Side-chain changes in an antibody Fv against an Actinomycetes cupin

The target, a cupin from Actinomycetes: MTRVRRLADVDVPVEALPSDEVVAGAPAAGTVALATIGGAEVGLWRMTEGTATDVEVDEAFVVLSGRATIRFAGGEAIEIASGDLVTLVAGERTEWTVHEALTKLYVA

The starting Fv: VH: QVQLVQSGAEVKKPGSSVKVSCKASGGIFEQYVIHWVRQAPGQGLEWIGRIQIQIDETNYNQKFKGRATITADKSTSTAYMELSSLRSEDTAVYYCARGDDVKRLPLDYWGQGTLVTVSS VL: QIQLTQSPSSLSASVGDRVTITCSASSSIRNLYWYQQKPGKAPKAWIYYASNLQSGVPSRFSGSGSGTDYTLTISSLQPEDFATYYCQQSYRFLSTFGGGTKVEIK

Structure prediction before any mutation:
């Protein structure tokens, strides 16, 4: 059991997103699970530059690196960058535009 | 793209064990969550358990705890489900399927199924 | 463990009929999925998050519900829709399926 993880040193391999989710560019994404606690998974997610759609889950995350804009179906848009804590609700339809490849630490 | 190919049909005697394989191609296998689901003849789907491959964490339907063992071999991109102490009621088609813990997506890719027959 | 009860267990309907299938959970859930299965084939993911259609699923299908009560509706049944439909839920890395609803041609 590893109690301490240096998150900056954890690689998150990415793959091209399915073409039906891609709006612009050639974004790729991936995850690395790190632990589970209380029925939630703790891990890293990474997405490279581009625009893609998603349907969200109940989640809290902290941006570790990168920048993005998340647009919600109701018209709200938020800009996120390193250090930001974000919460998402299951079923929300979003569009992510990643301006600089983004890595987040999530609990979901 | 993603494909899950299972091992062939098996005929087993009561009291023995069976180990079904599920070889994945496409995608990054270490990022997968593999579920096992069975279906007895003329019956519904029954969830057996899952493995989160990256962290080697398994969870089982309580009905199968102590009898089912789910494992994965990253070097061959293959998941396994072993069921011990077989009984005639374990006769079923056994499926592997890919899930997703992060997005909580449904089981979107299924293997072709493996018929296990336990003859008395 | 959360149990899912589907109703009806089977039904007979004609092409063009509106068909409604229900799935009731023993306690409140948030992630409800639907699968279509034809004889001799693996199930196919059909609806996720109660109401979102998988890619390639015809728009005559819809899902609704929250909490403990969920429905799958086919607005105008087509010949290719005759199949068994299963609901599924997941909670804290454990999952269950409903008993299935077989939709047969009349």
């Amino acid at each position: 059991m590893t109690r301490v993880r240096r998150l900056a040193d954890v690689d998150v391999p990415v793959e091209a997103l399915p073409s039906d989710e891609v709006v612009a560019g050639a974004p790729a994404a991936g995850t690395v699970a790190l632990a589970t606690i209380g029925g939630a998974e703790v891990g890293l997610w990474r997405m490279t530059e581009g625009t893609a759609t998603d349907v969200e889950v109940d989640e809290a995350f902290v941006v570790l690196s990168g920048r993005a804009t998340i647009r919600f179906a109701g018209g709200e848009a938020i800009e996120i960058a390193s250090g930001d804590l974000v919460t998402l609700v299951a079923g929300e339809r979003t569009e992510w535009t990643v301006h600089e490849a983004l890595t987040k630490l999530y609990v979901a | 793209q993603v494909q899950l190919v299972q091992s062939g049909a098996e005929v087993k005697k009561p009291g023995s064990s069976v180990k079904v394989s599920c070889k994945a191609s496409g995608g990054i296998f270490e990022q997968y969550v593999i579920h096992w689901v069975r279906q007895a003849p003329g019956q519904g789907l029954e969830w057996i358990g899952r493995i989160q491959i990256q962290i080697d964490e398994t969870n089982y339907n309580q009905k199968f705890k102590g009898r089912a063992t789910i494992t994965a071999d990253k070097s061959t991109s293959t998941a396994y489900m072993e069921l011990s102490s077989l009984r005639s009621e374990d006769t079923a088609v056994y499926y592997c399927a890919r899930g997703d813990d992060v997005k909580r997506l449904p089981l979107d890719y299924w293997g072709q199924g493996t018929l296990v027959t336990v003859s008395s | 463990q959360i149990q899912l009860t589907q109703s009806p267990s089977s039904l007979s309907a004609s092409v063009g009929d509106r068909v409604t299938i229900t799935c009731s959970a023993s306690s409140s859930i948030r992630n409800l999925y639907w699968y279509q299965q034809k004889p001799g084939k693996a199930p196919k993911a059909w609806i996720y998050y109660a109401s979102n259609l998988q890619s390639g699923v015809p728009s005559r299908f819809s899902g609704s519900g929250s909490g403990t009560d969920y429905t799958l509706t086919i607005s105008s049944l087509q010949p290719e829709d005759f199949a068994t439909y299963y609901c599924q839920q997941s909670y804290r890395f454990l999952s269950t399926f409903g008993g299935g609803t077989k939709v047969e041609i009349k």

The site spans several target strands, including G30 to T36, and the loops around P13, G39 and V57. It mixes nonpolar side chains with acidic ones such as E15, E41, D54 and D58. Binder residues are marked HC for the heavy chain or LC for the light chain, and unmarked residues belong to the target. Numbering runs sequentially along each chain, without an antibody numbering scheme.

All structures and outcomes here are computed, so real binding may differ. Each mutant is made from and compared with the working design, the best one so far.

Does HC K103M bring about stronger binding than the starting design shows?

Result: No, predicted binding weakens. HC K103, in CDR-H3, forms a salt bridge with target D54. Methionine has a similar reach but no charge, so losing that pairing is the likely cost, although the mutant cannot be placed reliably on the target.

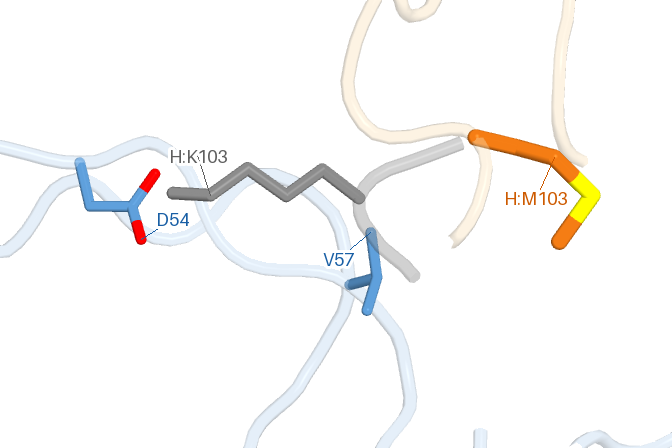
HC K103M is overlaid on the earlier pose near target D54 and V57, with the old side chain gray, the new one orange and target residues blue. Only one of the repeated predictions is pictured each time, with dashes for its possible hydrogen bonds; a bond that most other predictions lack is treated as absent in the text.

Following HC K103L, how does the binder compare with the working design?

Result: It is predicted to bind worse. Leucine cannot pair with D54 either, and the pose is again uncertain. The two mutants suggest that nonpolar bulk is no substitute for the charge, and HC K103 stays.

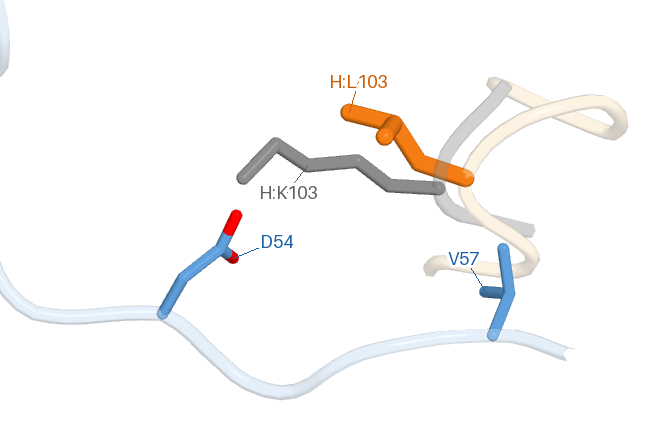
HC K103L is overlaid on the earlier pose near target D54 and V57.

Might LC N31Y be expected to bind the target more poorly?

Result: No, it should bind better, and the change is carried forward. The CDR-L1 asparagine has no lasting contact with the target. Tyrosine lies against V57 and A90 and hydrogen-bonds to the backbone of D58, so its longer side chain seems to bridge a gap. Elsewhere, HC D101 comes to rest against E41.

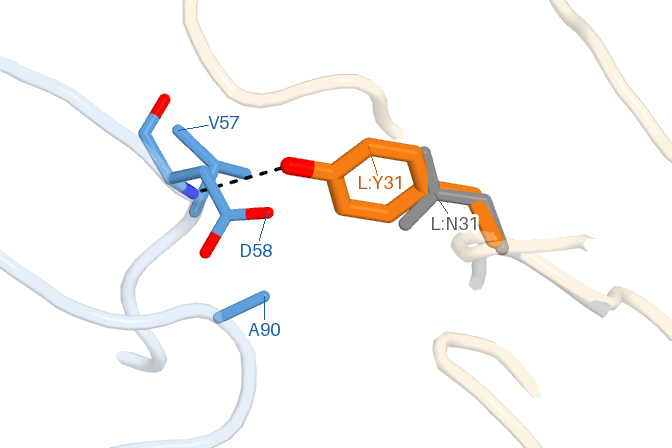
LC N31Y is shown with target V57, D58 and A90.

Does HC I28G hurt binding?

Result: Yes, predicted binding suffers badly. HC I28, in CDR-H1, nestles against P13 and E15, and its backbone hydrogen-bonds to E15. The mutant has no dependable pose, but glycine removes the side chain and may also loosen the backbone that makes this bond.

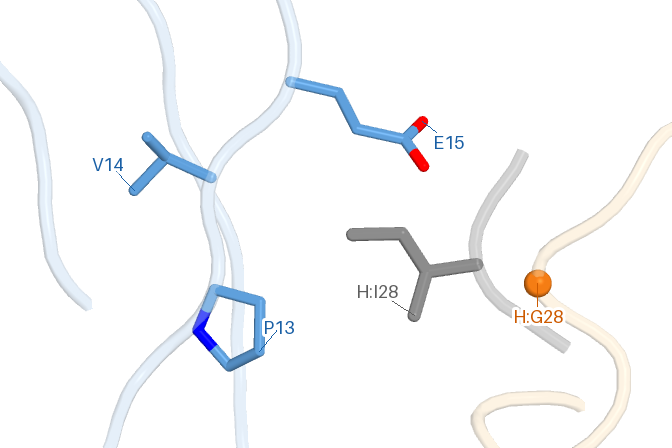
HC I28G is shown with target P13, V14 and E15.

Does LC Y31H give stronger binding than the working design?

Result: No, modelled binding weakens. Histidine is smaller and more polar than tyrosine, and may be unable to cover V57 and A90 while reaching the D58 backbone. The mutant's placement is too uncertain to confirm this.

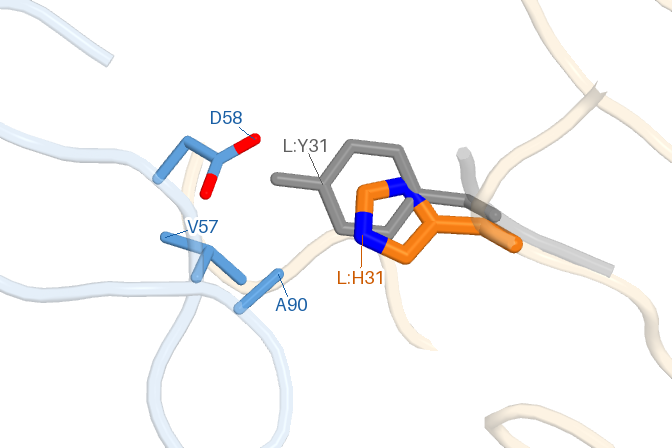
LC Y31H is shown with target V57, D58 and A90.

After HC E57Y, how does binding compare with that of the working design?

Result: It is expected to be worse. The CDR-H2 glutamate both touches T36 and hydrogen-bonds to it. Tyrosine keeps the contact but loses the bond, which suggests that this threonine is better served by a well-placed acceptor than by a ring.

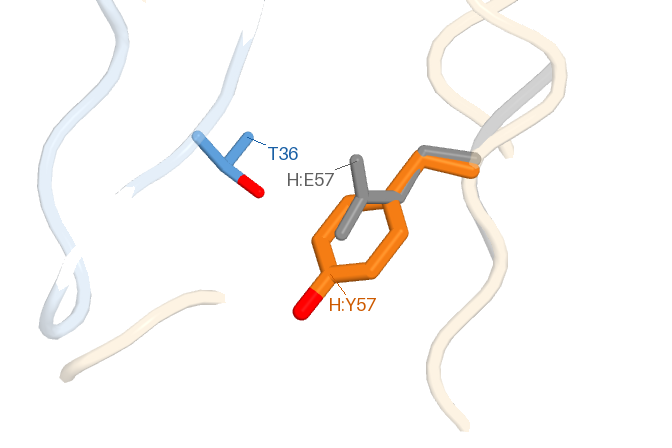
HC E57Y is shown with target T36.

Might HC I28D + LC Y48R be expected to bind more poorly?

Result: Yes, poorer binding is expected. In the working design, HC I28 meets P13 and E15, while the framework residue LC Y48 leans on V55. Both changes put charge into a packing contact, and the aspartate could also be repelled by E15. No reliable pose emerges, and the effects of the two cannot be separated.

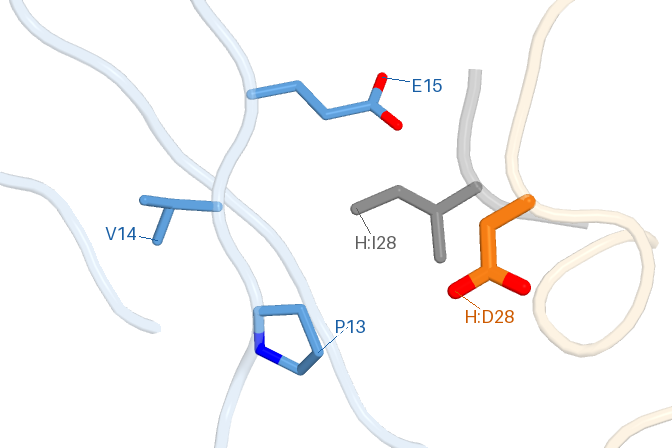
HC I28D is shown with target P13, V14 and E15.

Does HC E57Q + LC Y31F hurt binding?

Result: Yes, the predicted loss is large. Glutamine removes the charge from the partner of T36, and phenylalanine lacks the hydroxyl that presumably bonds to the D58 backbone. Either or both could matter, as neither is tried alone and the mutant's pose is unresolved.

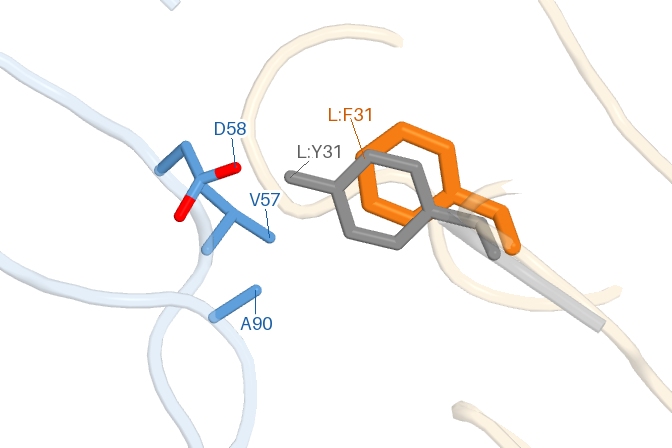
LC Y31F is shown with target V57, D58 and A90.

Does HC V102H bring about stronger binding than that of the working design?

Result: Yes, much stronger binding is predicted, and the change joins LC N31Y in the working design. The CDR-H3 valine touches T31 and Y106. Histidine sits against both W45 and Y106 and hydrogen-bonds to E59. A ring with polar nitrogens seems well matched to a spot where aromatic side chains lie beside an acid.

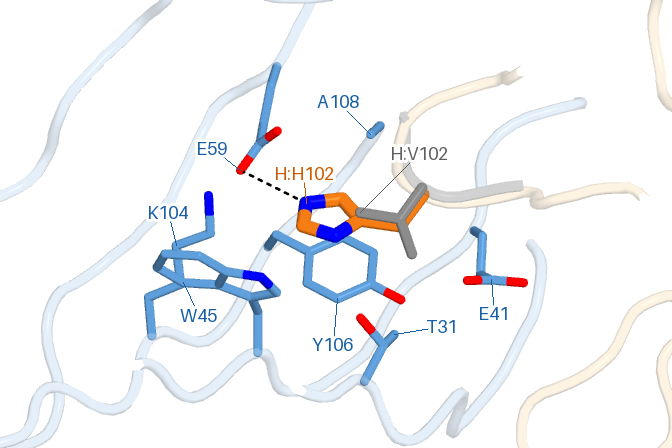
HC V102H is shown with nearby target residues, including T31, W45, E59 and Y106.

Following HC D101Q + LC Y49F, how does the binder compare with the working design?

Result: It is predicted to bind better, and both changes are kept. HC D101 holds a negative charge close to E41, and glutamine preserves the contact without that repulsion. In CDR-L2, LC F49 covers V55 and V57 as the tyrosine does.

Other contacts shift too. HC Q31 gains contact with G30, HC Q52 meets A33, and HC Y32 hydrogen-bonds to E15. HC R104 loses its bond to the A108 backbone, and LC F93 parts from E41. Charge relief is a plausible reason for the gain, but neither change is tested separately.

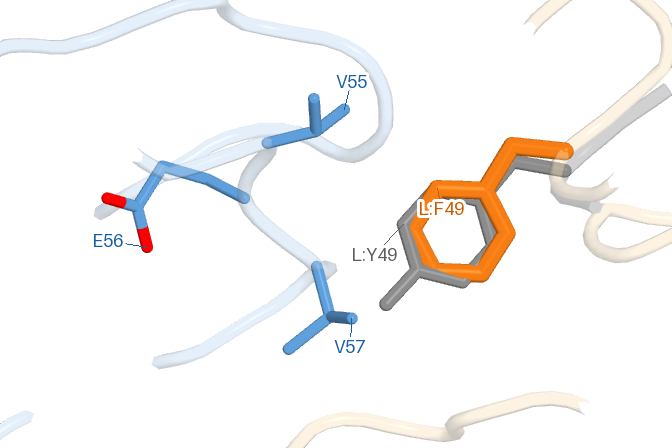
LC Y49F is shown with target V55, E56 and V57.

Might LC S55T be expected to bind the target more poorly?

Result: No, predicted binding is similar, and the serine stays. This CDR-L2 residue only grazes D20, in a target helix, whereas threonine rests against it and forms a hydrogen bond. The contacts do not explain why this brings no clear benefit.

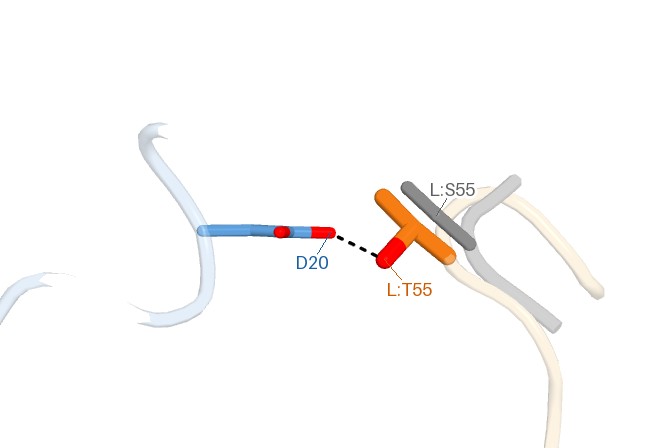
LC S55T is shown with target D20.

Does HC Q31W hurt binding?

Result: Yes, it hurts computed binding. The CDR-H1 glutamine hydrogen-bonds to the backbones of P13 and T31 and lies along G30 and T31. Tryptophan spreads over P13, V14, E15 and G30 and keeps the T31 bond, but not the one to P13. In addition, HC I28 loses P13, HC Y32 loses its bond to E15, and HC H102 loses T31. The bulky ring appears to gain its contacts at its neighbors' expense.

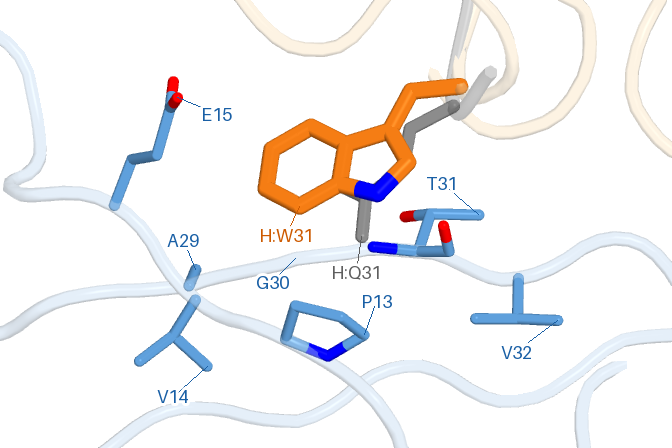
HC Q31W is shown with target P13 to E15 and A29 to V32.

Does LC R92N lead to stronger binding than that of the working design?

Result: No, predicted binding is about the same, and the change is not kept. The CDR-L3 arginine rests on G39, which asparagine hardly reaches. That contact probably contributes little.

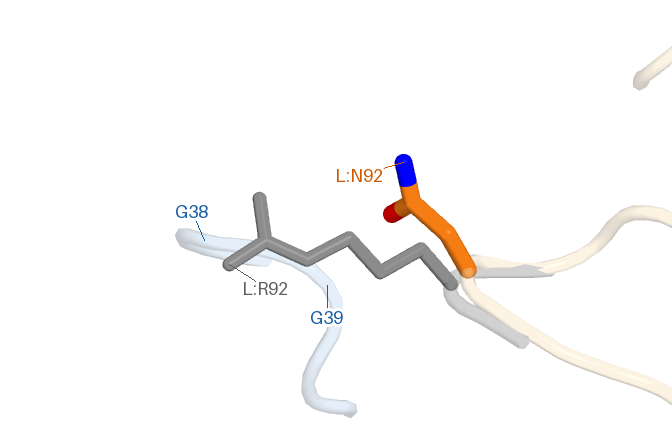
LC R92N is shown with target G38 and G39.

With HC Y32E + LC F93I, how does the binder compare with the working design?

Result: It is expected to bind worse. HC Y32 hydrogen-bonds to E15, while glutamate makes no stable contact and may be repelled by that acid. In CDR-L3, LC F93 spans T36, G39 and A40, but isoleucine reaches only G39. HC Q31 also loses G30. Either change could account for the decline.

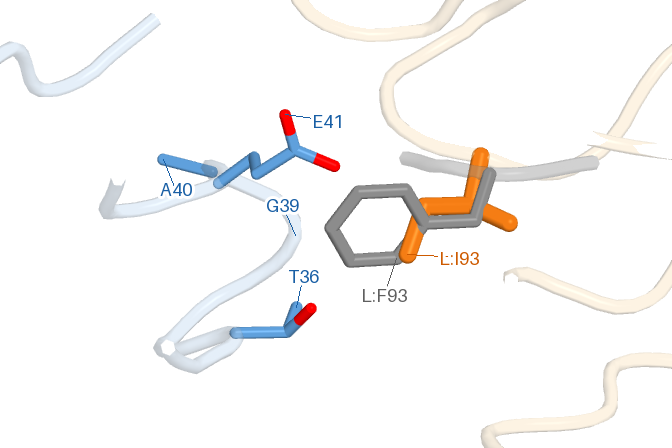
LC F93I is shown with target T36, G39, A40 and E41.

Might HC H102V be expected to bind more poorly?

Result: Yes, far poorer binding is expected, so the histidine stays. Valine still touches T31 and Y106 but gives up W45 and the hydrogen bond to E59. HC K103 also leaves W45, and its new salt bridge with E21 apparently does not compensate. The reversal supports the value of histidine even with the later changes in place.

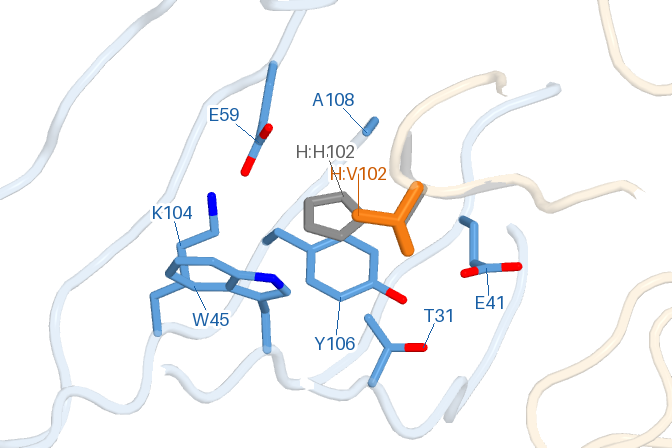
HC H102V is shown with nearby target residues, including T31, W45, E59 and Y106.

The best design of the series carries HC D101Q + HC V102H + LC N31Y + LC Y49F. It is predicted to bind far better than the start, and its interface is modelled with confidence.

Its sequence: VH: QVQLVQSGAEVKKPGSSVKVSCKASGGIFEQYVIHWVRQAPGQGLEWIGRIQIQIDETNYNQKFKGRATITADKSTSTAYMELSSLRSEDTAVYYCARGDQHKRLPLDYWGQGTLVTVSS VL: QIQLTQSPSSLSASVGDRVTITCSASSSIRYLYWYQQKPGKAPKAWIYFASNLQSGVPSRFSGSGSGTDYTLTISSLQPEDFATYYCQQSYRFLSTFGGGTKVEIK

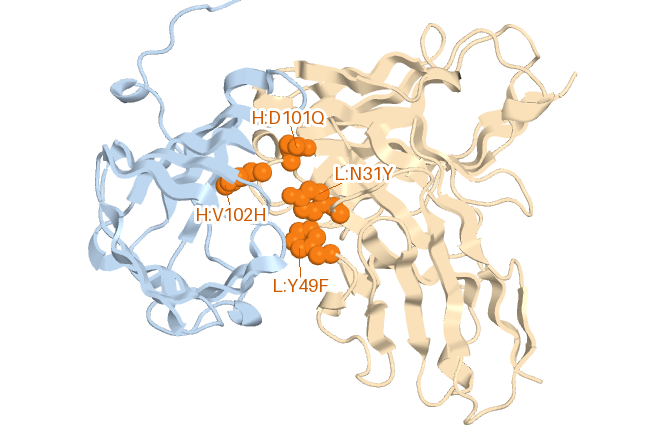
The final complex is shown with the target pale blue, the binder pale orange and the side chains that differ from the start as orange spheres.

Against this target, the predictions favor a CDR-H3 that complements both acidic and aromatic residues: histidine at HC 102 for W45, Y106 and E59, and lysine at HC 103 for D54. On the target's loops, they favor a nonpolar side chain such as isoleucine at HC 28, glutamine at HC 31 to bond with the backbone, and tyrosine at LC 31 to combine packing with a hydrogen bond. Glutamate at HC 57 suits T36. Support for neutral HC Q101 and for the rings of HC Y32, LC Y48, LC F49 and LC F93 comes only from paired changes, while LC 55 and LC 92 tolerate the substitutions tried.

The predictions argue against nonpolar replacements for HC K103, valine at HC 102, glycine at HC 28, and large rings that displace hydrogen bonds at HC 31 or HC 57. More tentatively, they also favor keeping acidic side chains away from target E15 and E41.